The binder covers a patch of strands and loops on a bacterial outer membrane protein with a beta-barrel domain. The strands offer valines, isoleucines and a tryptophan, and the surrounding loops are rich in acidic residues. All structures and binding effects described here are computed, and none is measured.

Target sequence: MKKLAFFILLSLVTLGVSAQSNLKWNVNAGIGMSNWYGDDTDGTDAKFAYKVGIGLEVPFANTNIWSFQTGLNFISKGVKGDGVTDAWDVVDVTINQLYLELPLMVGARIHTASNFDLLFKGGPYLAYGVGGKTKIDGVSEKADTFGDDGLKRFDAGLGLGVAFEFGNIVVGVETGTSFTKVASGVSAHNLSALATIGYKF

Starting minibinder, 87 residues: DEVKIIEDVKNSKKGIKKVFKYIDSLDDSDYIYVIILDKKGNVVKKFKFNKKNKALQLAIRQLYKVYGLIFSYDEKKKRYIITLTPN

Predicted starting complex, target first:
Amino acid sequence: MKKLAFFILLSLVTLGVSAQSNLKWNVNAGIGMSNWYGDDTDGTDAKFAYKVGIGLEVPFANTNIWSFQTGLNFISKGVKGDGVTDAWDVVDVTINQLYLELPLMVGARIHTASNFDLLFKGGPYLAYGVGGKTKIDGVSEKADTFGDDGLKRFDAGLGLGVAFEFGNIVVGVETGTSFTKVASGVSAHNLSALATIGYKF
Amino acid sequence: DEVKIIEDVKNSKKGIKKVFKYIDSLDDSDYIYVIILDKKGNVVKKFKFNKKNKALQLAIRQLYKVYGLIFSYDEKKKRYIITLTPN
């Protein structure tokens, strides 16, 4: 973990220094849905998800197409649990997983018209759970989602995205799927899909 | 009168791990019944789950820090019960 994180940070600094005069910033936000997938996802339903973030685009040398796409996102993931019938009450559970997320993606920009570009993004992401509550409907007490008895903080996976760039205004869709389990002994992985809007500086 | 306490968690990490290890050993068809009480002892919520519902299991498992949790077996009704009481 520390060695991988150090390597990634060193790589980002090296890319940033090498392309400093060509750095492009954006701010972005999105809404959508998250869920889990895997063998241990019985009774899970999609939950509302959101993201706010700062993006950093570092163009690769000698090309107008390829870039390194990174930044820092605050993103909500998680699931809802299903209710139970019979003589017992229906219950809903919400697991809210708040992450700081570091995308490490490659982007390909296609210039299609004078004020319109398509940007395809794909690659790994790393994320660390920083907050969120797990609650049962009708119960006033909430629990912290992450921790030794809860979900694991580390989340890593792959993201894909398509952005429609109209000058400085960007709209898009993105999806993410984790390689990592949400908890020890639980075969479930994060899955998210968001519609986004952003502004390029 | 036929309710046997299997584990009184007492807000402990070790206790909650014992309870959910026990639940993992049950048949896939078994249900665990959950009763949540208020400070006056009134039932606030009742529901059931089985071990395949990992999201609900994880949610309940995290409540031991804010509720007293007693895992028991009702021999008359032949059901496992988690009782949650406010601290």

At the start, the binder's third strand lies against target V84, W88, V91 and I136. Its second helix runs from target W36 and V186 to E141 and D149, and K13 in its first helix forms a salt bridge with target D148. Each mutant is built on the best design so far, the incumbent, and compared with it.

With I35A, R61M and Q62G, the binder is predicted to be on par with the incumbent. Binder I35, in the second strand, only grazes target W88, and A35 has no lasting contact. In the second helix, M61 brushes target D149 just as R61 does. G62 gives up the glutamine's packing on target T145 and G150, so that packing appears dispensable here. The starting design stays.

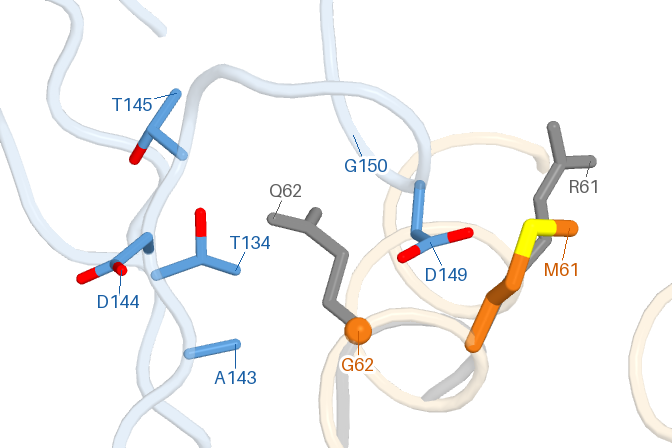
Binder Q62G and R61M near target T145, D149 and G150, with old side chains gray, new ones orange and target residues blue. Throughout, dashed lines are the polar contacts of just the one model drawn; some don't hold up in repeat predictions, and the text doesn't count them.

If the binder takes L58I and Q62P, its complex is predicted to form about as readily. In the second helix, L58 rests on a hydrophobic cluster of target W36, L151, A183 and V186, of which I58 keeps only V186. P62 retains target G150, while binder Y64 loses its hydrogen bond to target D149. New packing by binder N53 on target D42 and binder L63 on target K142 may offset these losses. Neither mutation is kept.

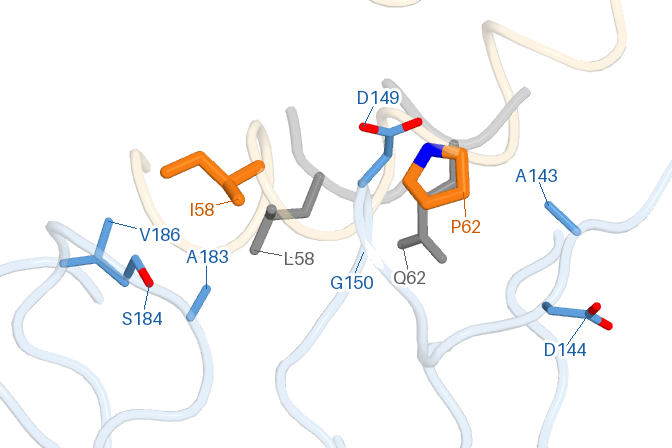
Binder Q62P and L58I beside target D149, G150, A183 and V186.

As modelled, V44I is a non-event for binding. Valine and isoleucine at this third-strand position both only skim target G138, so the extra carbon seems to find nothing to press against. The incumbent stands.

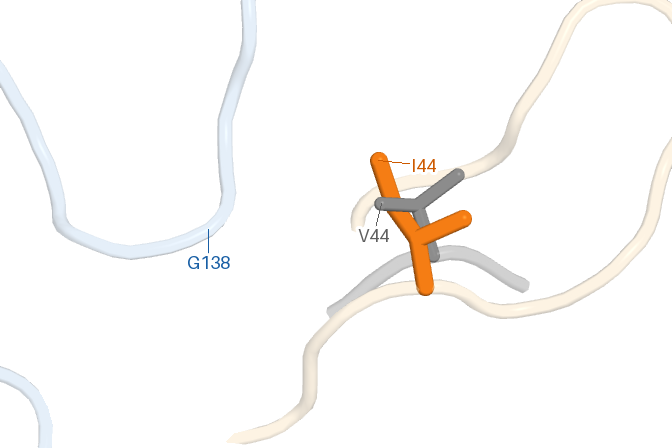
Binder V44I next to target G138.

L63V in the binder is computed to leave binding essentially as it is. The smaller side chain still packs on target I136 from the second helix and adds V139. Nearby, binder Y67 trades packing on target E141 for a hydrogen bond to the S140 backbone. Either aliphatic residue apparently suits this greasy spot, and leucine stays.

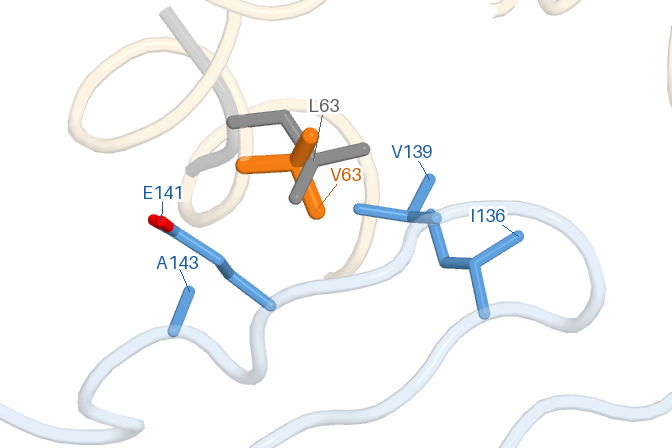
Binder L63V among target I136, V139, E141 and A143.

The A55I, Q62K, K65P mutant is expected to show weaker binding than the incumbent. All three positions lie in the second helix, where A55 sits on target W36, Q62 on T145 and G150, and K65 just reaches D149. The mutant cannot be placed reliably on the target, so its contacts are unknown. Isoleucine may crowd the tryptophan and proline may disrupt the helix, but the effects cannot be separated. The mutant is dropped.

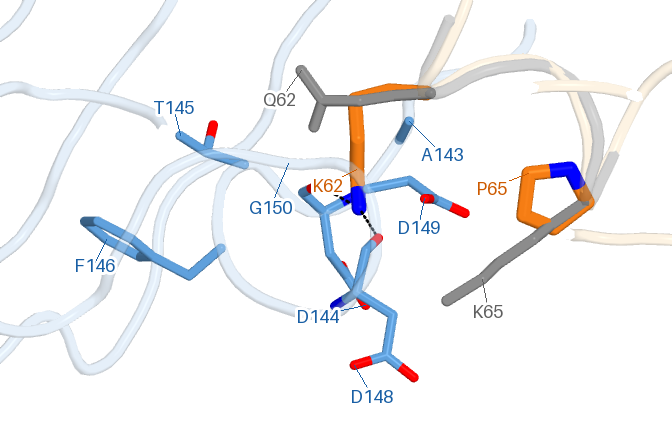
Binder Q62K and K65P near target T145, D148, D149 and G150.

With K54E and L56Q, the binder is predicted to be looser than the incumbent. Early in the second helix, K54 lies against target D40 and V186, and L56 against V93. No dependable bound arrangement emerges for the mutant. An acid beside an aspartate and a polar amide on a valine are both plausible liabilities, and neither mutation goes forward.

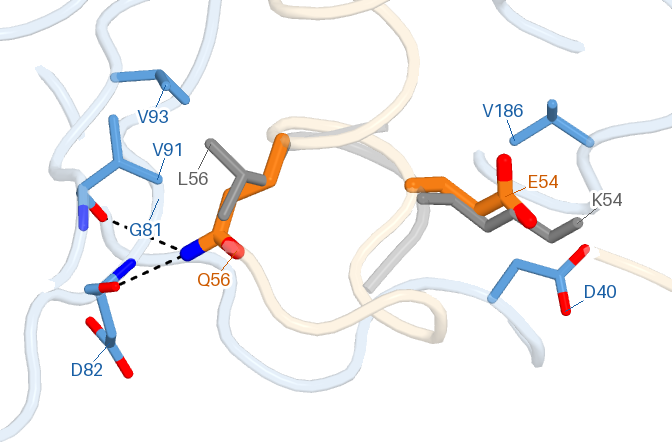
Binder L56Q and K54E with target D40, V93 and V186.

Given N53D and Y67F, the complex is predicted to form as readily as before. Both are loop positions. Binder residue 53 stays at the fringe of target D42 and G43, and F67 packs on target V139 and E141 as the tyrosine does, suggesting that the hydroxyl adds little. Binder K54 slips off target V186. The incumbent is unchanged.

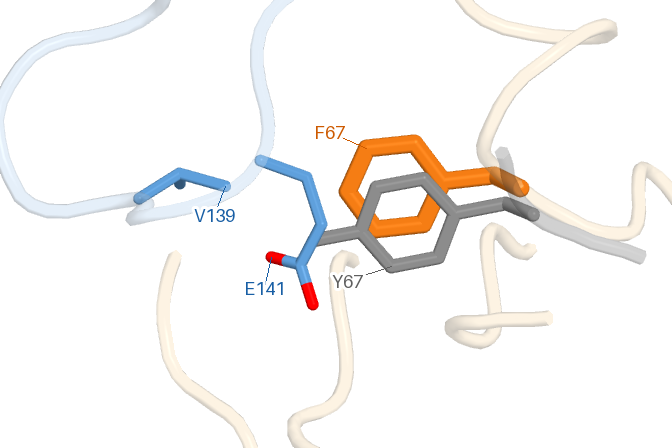
Binder Y67F against target V139 and E141.

In the prediction, K45S with F47H is a large loss for binding. In the incumbent's third strand, both residues pack on target V91, and F47 also covers I136. The mutant's position on the target is too uncertain to read contacts from. Serine is much shorter than lysine and histidine more polar than phenylalanine, so the pair probably strips hydrophobic cover from these residues. Both are discarded.

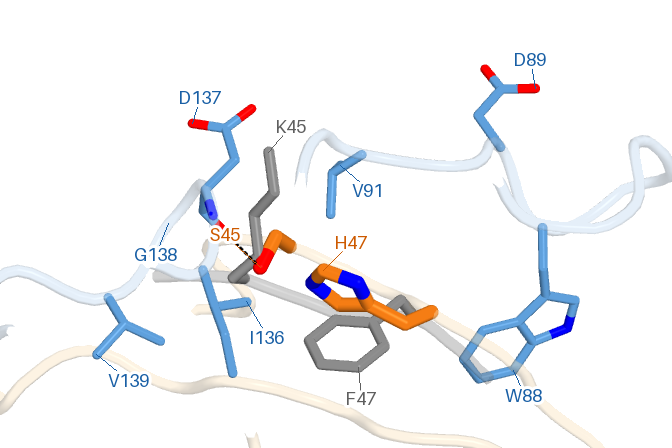
Binder F47H and K45S near target W88, V91 and I136.

Together, K13L, L58A and A59L are computed to weaken binding sharply, and they leave no trustworthy model of the complex. Leucine cannot form the salt bridge that binder K13 makes with target D148. Alanine removes most of the side chain that meets the target's W36 cluster. Binder A59, only lightly touching target V93 and T134, becomes much bulkier. Any of these could be responsible, and none is kept.

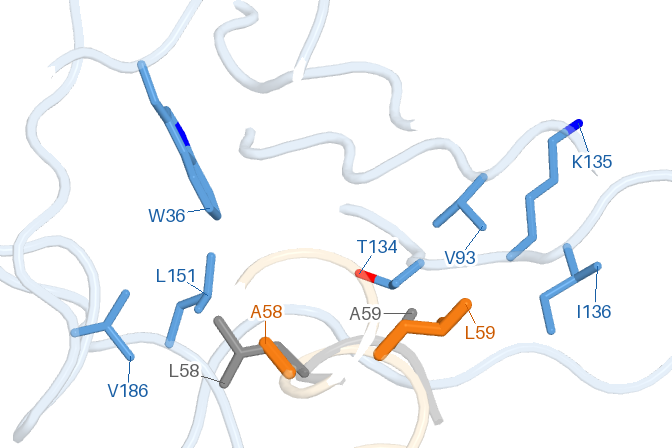
Binder A59L and L58A among target W36, V93, T134, L151 and V186.

The V66F mutant is expected to bind on par with the incumbent. At the end of the second helix, phenylalanine packs on target E141 just as valine does, and a larger hydrophobe has little obvious to offer a carboxylate. Elsewhere, binder K13 gains a salt bridge to target D149 and binder K52 and N53 engage target D42, while binder Q62 leaves target T145. Valine stays.

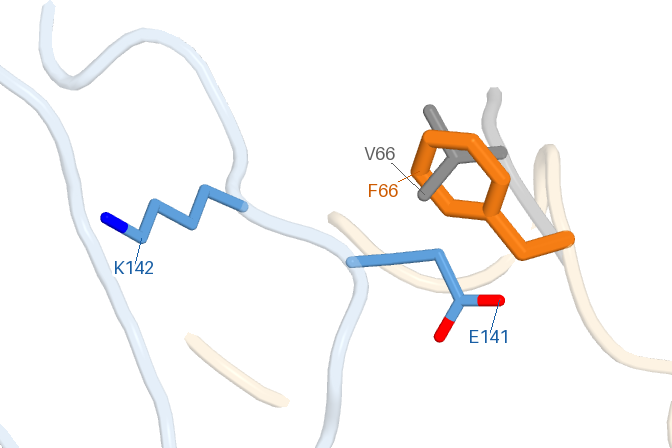
Binder V66F beside target E141 and K142.

With K46N, the binder is predicted to be tighter than the incumbent. The third-strand lysine packs on target W88, whereas the asparagine merely brushes T85. Binder K45 gains packing on target V139 and binder N53 on target G43, while binder V66 eases off target E141. The shorter side chain may let the strand settle differently, though its own contacts do not explain the gain. This mutant becomes the incumbent.

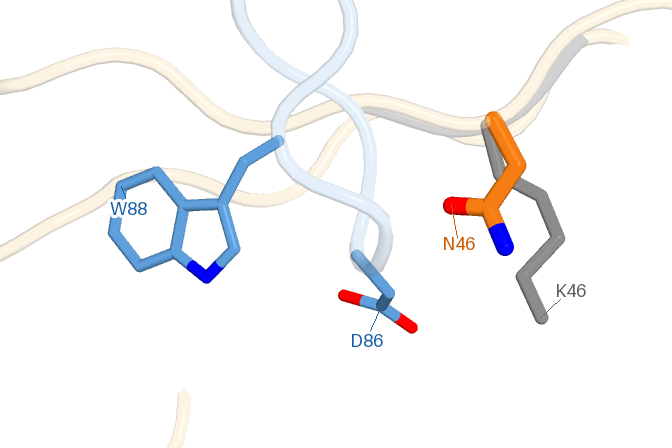
Binder K46N near target D86 and W88.

If the binder then takes K48F and Q62K, its complex is predicted to form less readily. In the third strand, F48 keeps the backbone hydrogen bond and packing with target V84 and adds W88. K62 exchanges a hydrogen bond to the target T145 backbone for bonds to the backbone of D144, F146 and D148. These apparent gains come with losses: binder K45 and N53 give up their recently acquired packing, and binder R61 loses a hydrogen bond to the target D149 backbone. A richer local network need not mean a better overall fit, and the pair is dropped.

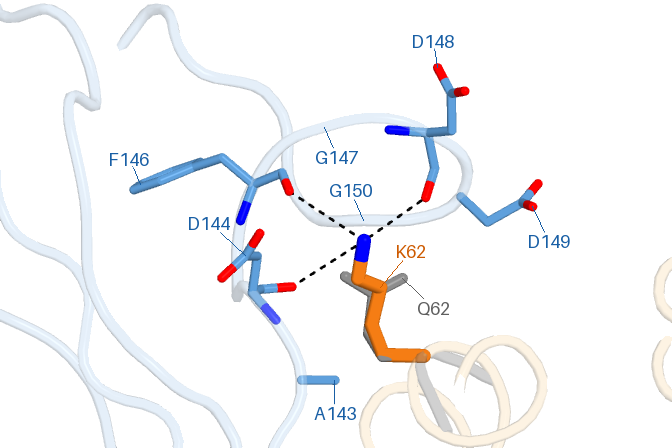
Binder Q62K beside the target loop containing D144, F146 and D148.

As modelled, N46Y with L63K is a major loss for binding. Y46 only grazes target T85 and D86. Binder L63 packs on target I136 and A143 in the incumbent, and K63 keeps I136, loses A143 and hydrogen bonds to the E141 backbone. The salt bridge from binder K52 to target D42 also goes. Placing a charge in a hydrophobic site is a plausible cost, although the tyrosine may contribute. The incumbent remains.

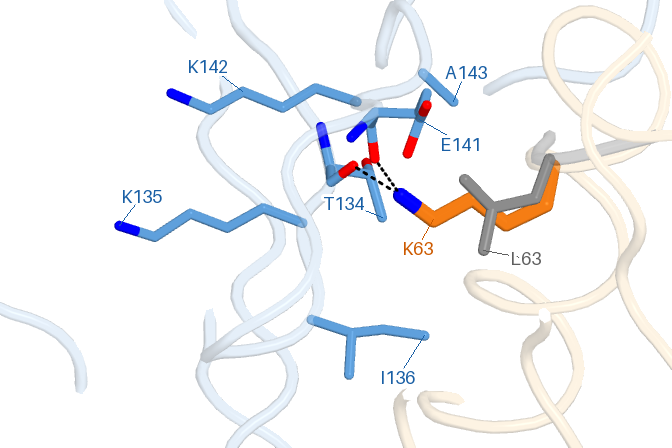
Binder L63K among target I136, E141, K142 and A143.

V44K, A55I and V66L in the binder are computed to weaken binding. K44 and L66 remain at the margins, near target G138 and E141 respectively. I55 leaves target W36, where the alanine sits, for V79, G81, V93 and I95. Binder K45 loses its hold on target D137 and V139, and the salt bridge from binder K52 to target D42 breaks. Both mutants containing A55I fare worse, hinting that this position favors a small residue, though it is never tested alone. Nothing is carried forward.

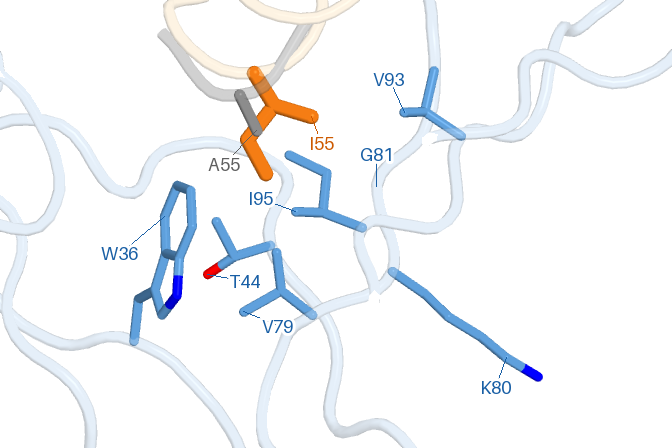
Binder A55I with target W36, V79, G81, V93 and I95.

The L63F, V66K mutant is expected to show stronger binding than the incumbent. F63 keeps target I136 and A143 and extends to T134 and K142. Where V66 hardly reaches the target, K66 forms a salt bridge with E141, packs on K142 and hydrogen bonds to its backbone. The ring seems to fill the nonpolar site more fully, while the lysine answers the acid at its rim. The credit cannot be divided, and both mutations enter the incumbent.

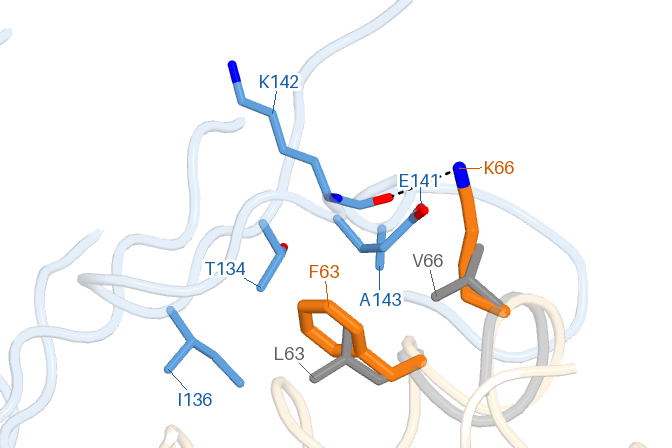
Binder L63F and V66K against target T134, I136, E141, K142 and A143.

With N11G, N50K and K78G, the binder is predicted to be tighter than the incumbent. These positions, in a loop, the third strand and the fifth strand, have no persistent target contact before or after. Binder Q62 leaves target G150, and binder K66 comes close to the like charge of target K133. The contacts do not explain the improvement, which might arise within the binder's own fold. All three are kept.

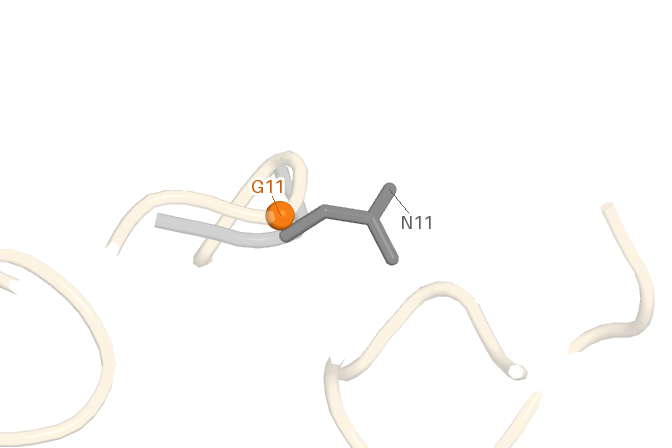
Binder N11G, with no target residue close enough to be drawn.

Given K17Q, K48L and A59Y, the complex is predicted to form far less readily. In the first helix, Q17 loses the lysine's faint contact with target D149. L48 preserves the backbone hydrogen bond to target V84. Binder A59 packs on target I95, whereas Y59 reaches across T134, K135 and I136 to hydrogen bond with the E141 backbone. Binder K45 comes off target G138, and binder K52 loses its salt bridge to target D42. The tyrosine may wedge the helix out of place, which would fit the poor showing of the mutant containing A59L, but neither mutation is isolated. The incumbent stays.

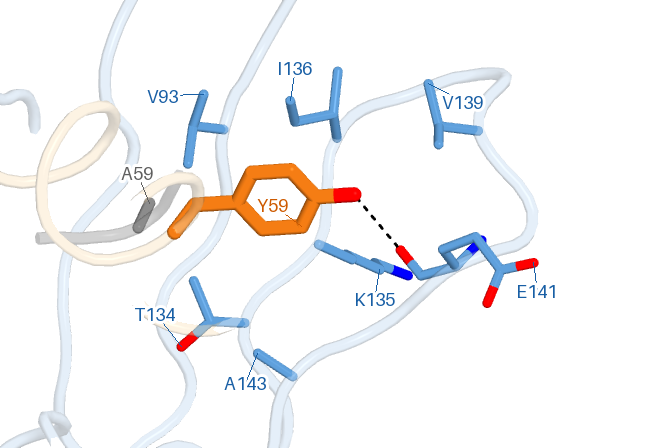
Binder A59Y near target T134, K135, I136 and E141.

The best design overall carries N11G, K46N, N50K, L63F, V66K and K78G. It is predicted to bind far better than the starting design, and its interface is modelled with confidence.

Final sequence: DEVKIIEDVKGSKKGIKKVFKYIDSLDDSDYIYVIILDKKGNVVKNFKFKKKNKALQLAIRQFYKKYGLIFSYDEKKGRYIITLTPN

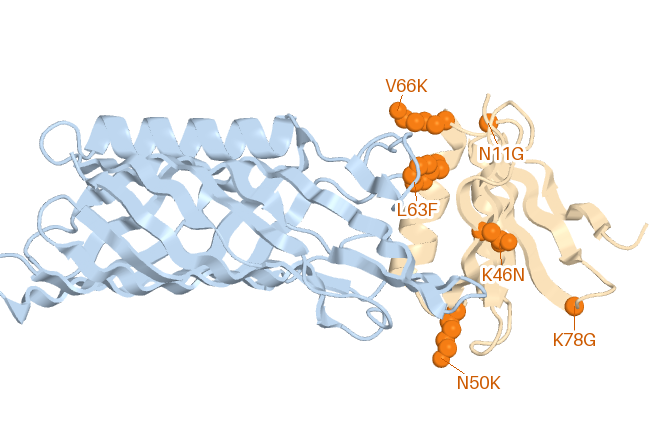
The whole final complex, with the target pale blue, the binder pale orange and side chains that differ from the start as orange spheres.

The predictions favor a hydrophobic center built from the binder's third strand and second helix. Binder F47 covers target V91 and I136, L56 meets V93, L58 sits on the W36 cluster, and F63 spans T134, I136, K142 and A143. Isoleucine at 58 and valine at 63 appear tolerable. Alanines at binder positions 55 and 59 fit against target W36 and I95, and asparagine is preferred to lysine at 46.

Around this center, the favored design meets the target's acids with lysines: binder K52 pairs with D42, K65 with D148 and K66 with E141, while K13 and K54 lie against D149 and D40. Binder Y64 hydrogen bonds to target D149, K45 to the D137 backbone, and K48, through its own backbone, to V84. The predictions argue against bulk at binder positions 55 and 59, polar or charged residues at 47, 56 and 63, lysine at 62, and removing the lysines at 13, 45, 48 and 54. Each of these warnings rests on mutants with several mutations, so the pattern is firmer than the case against any single substitution.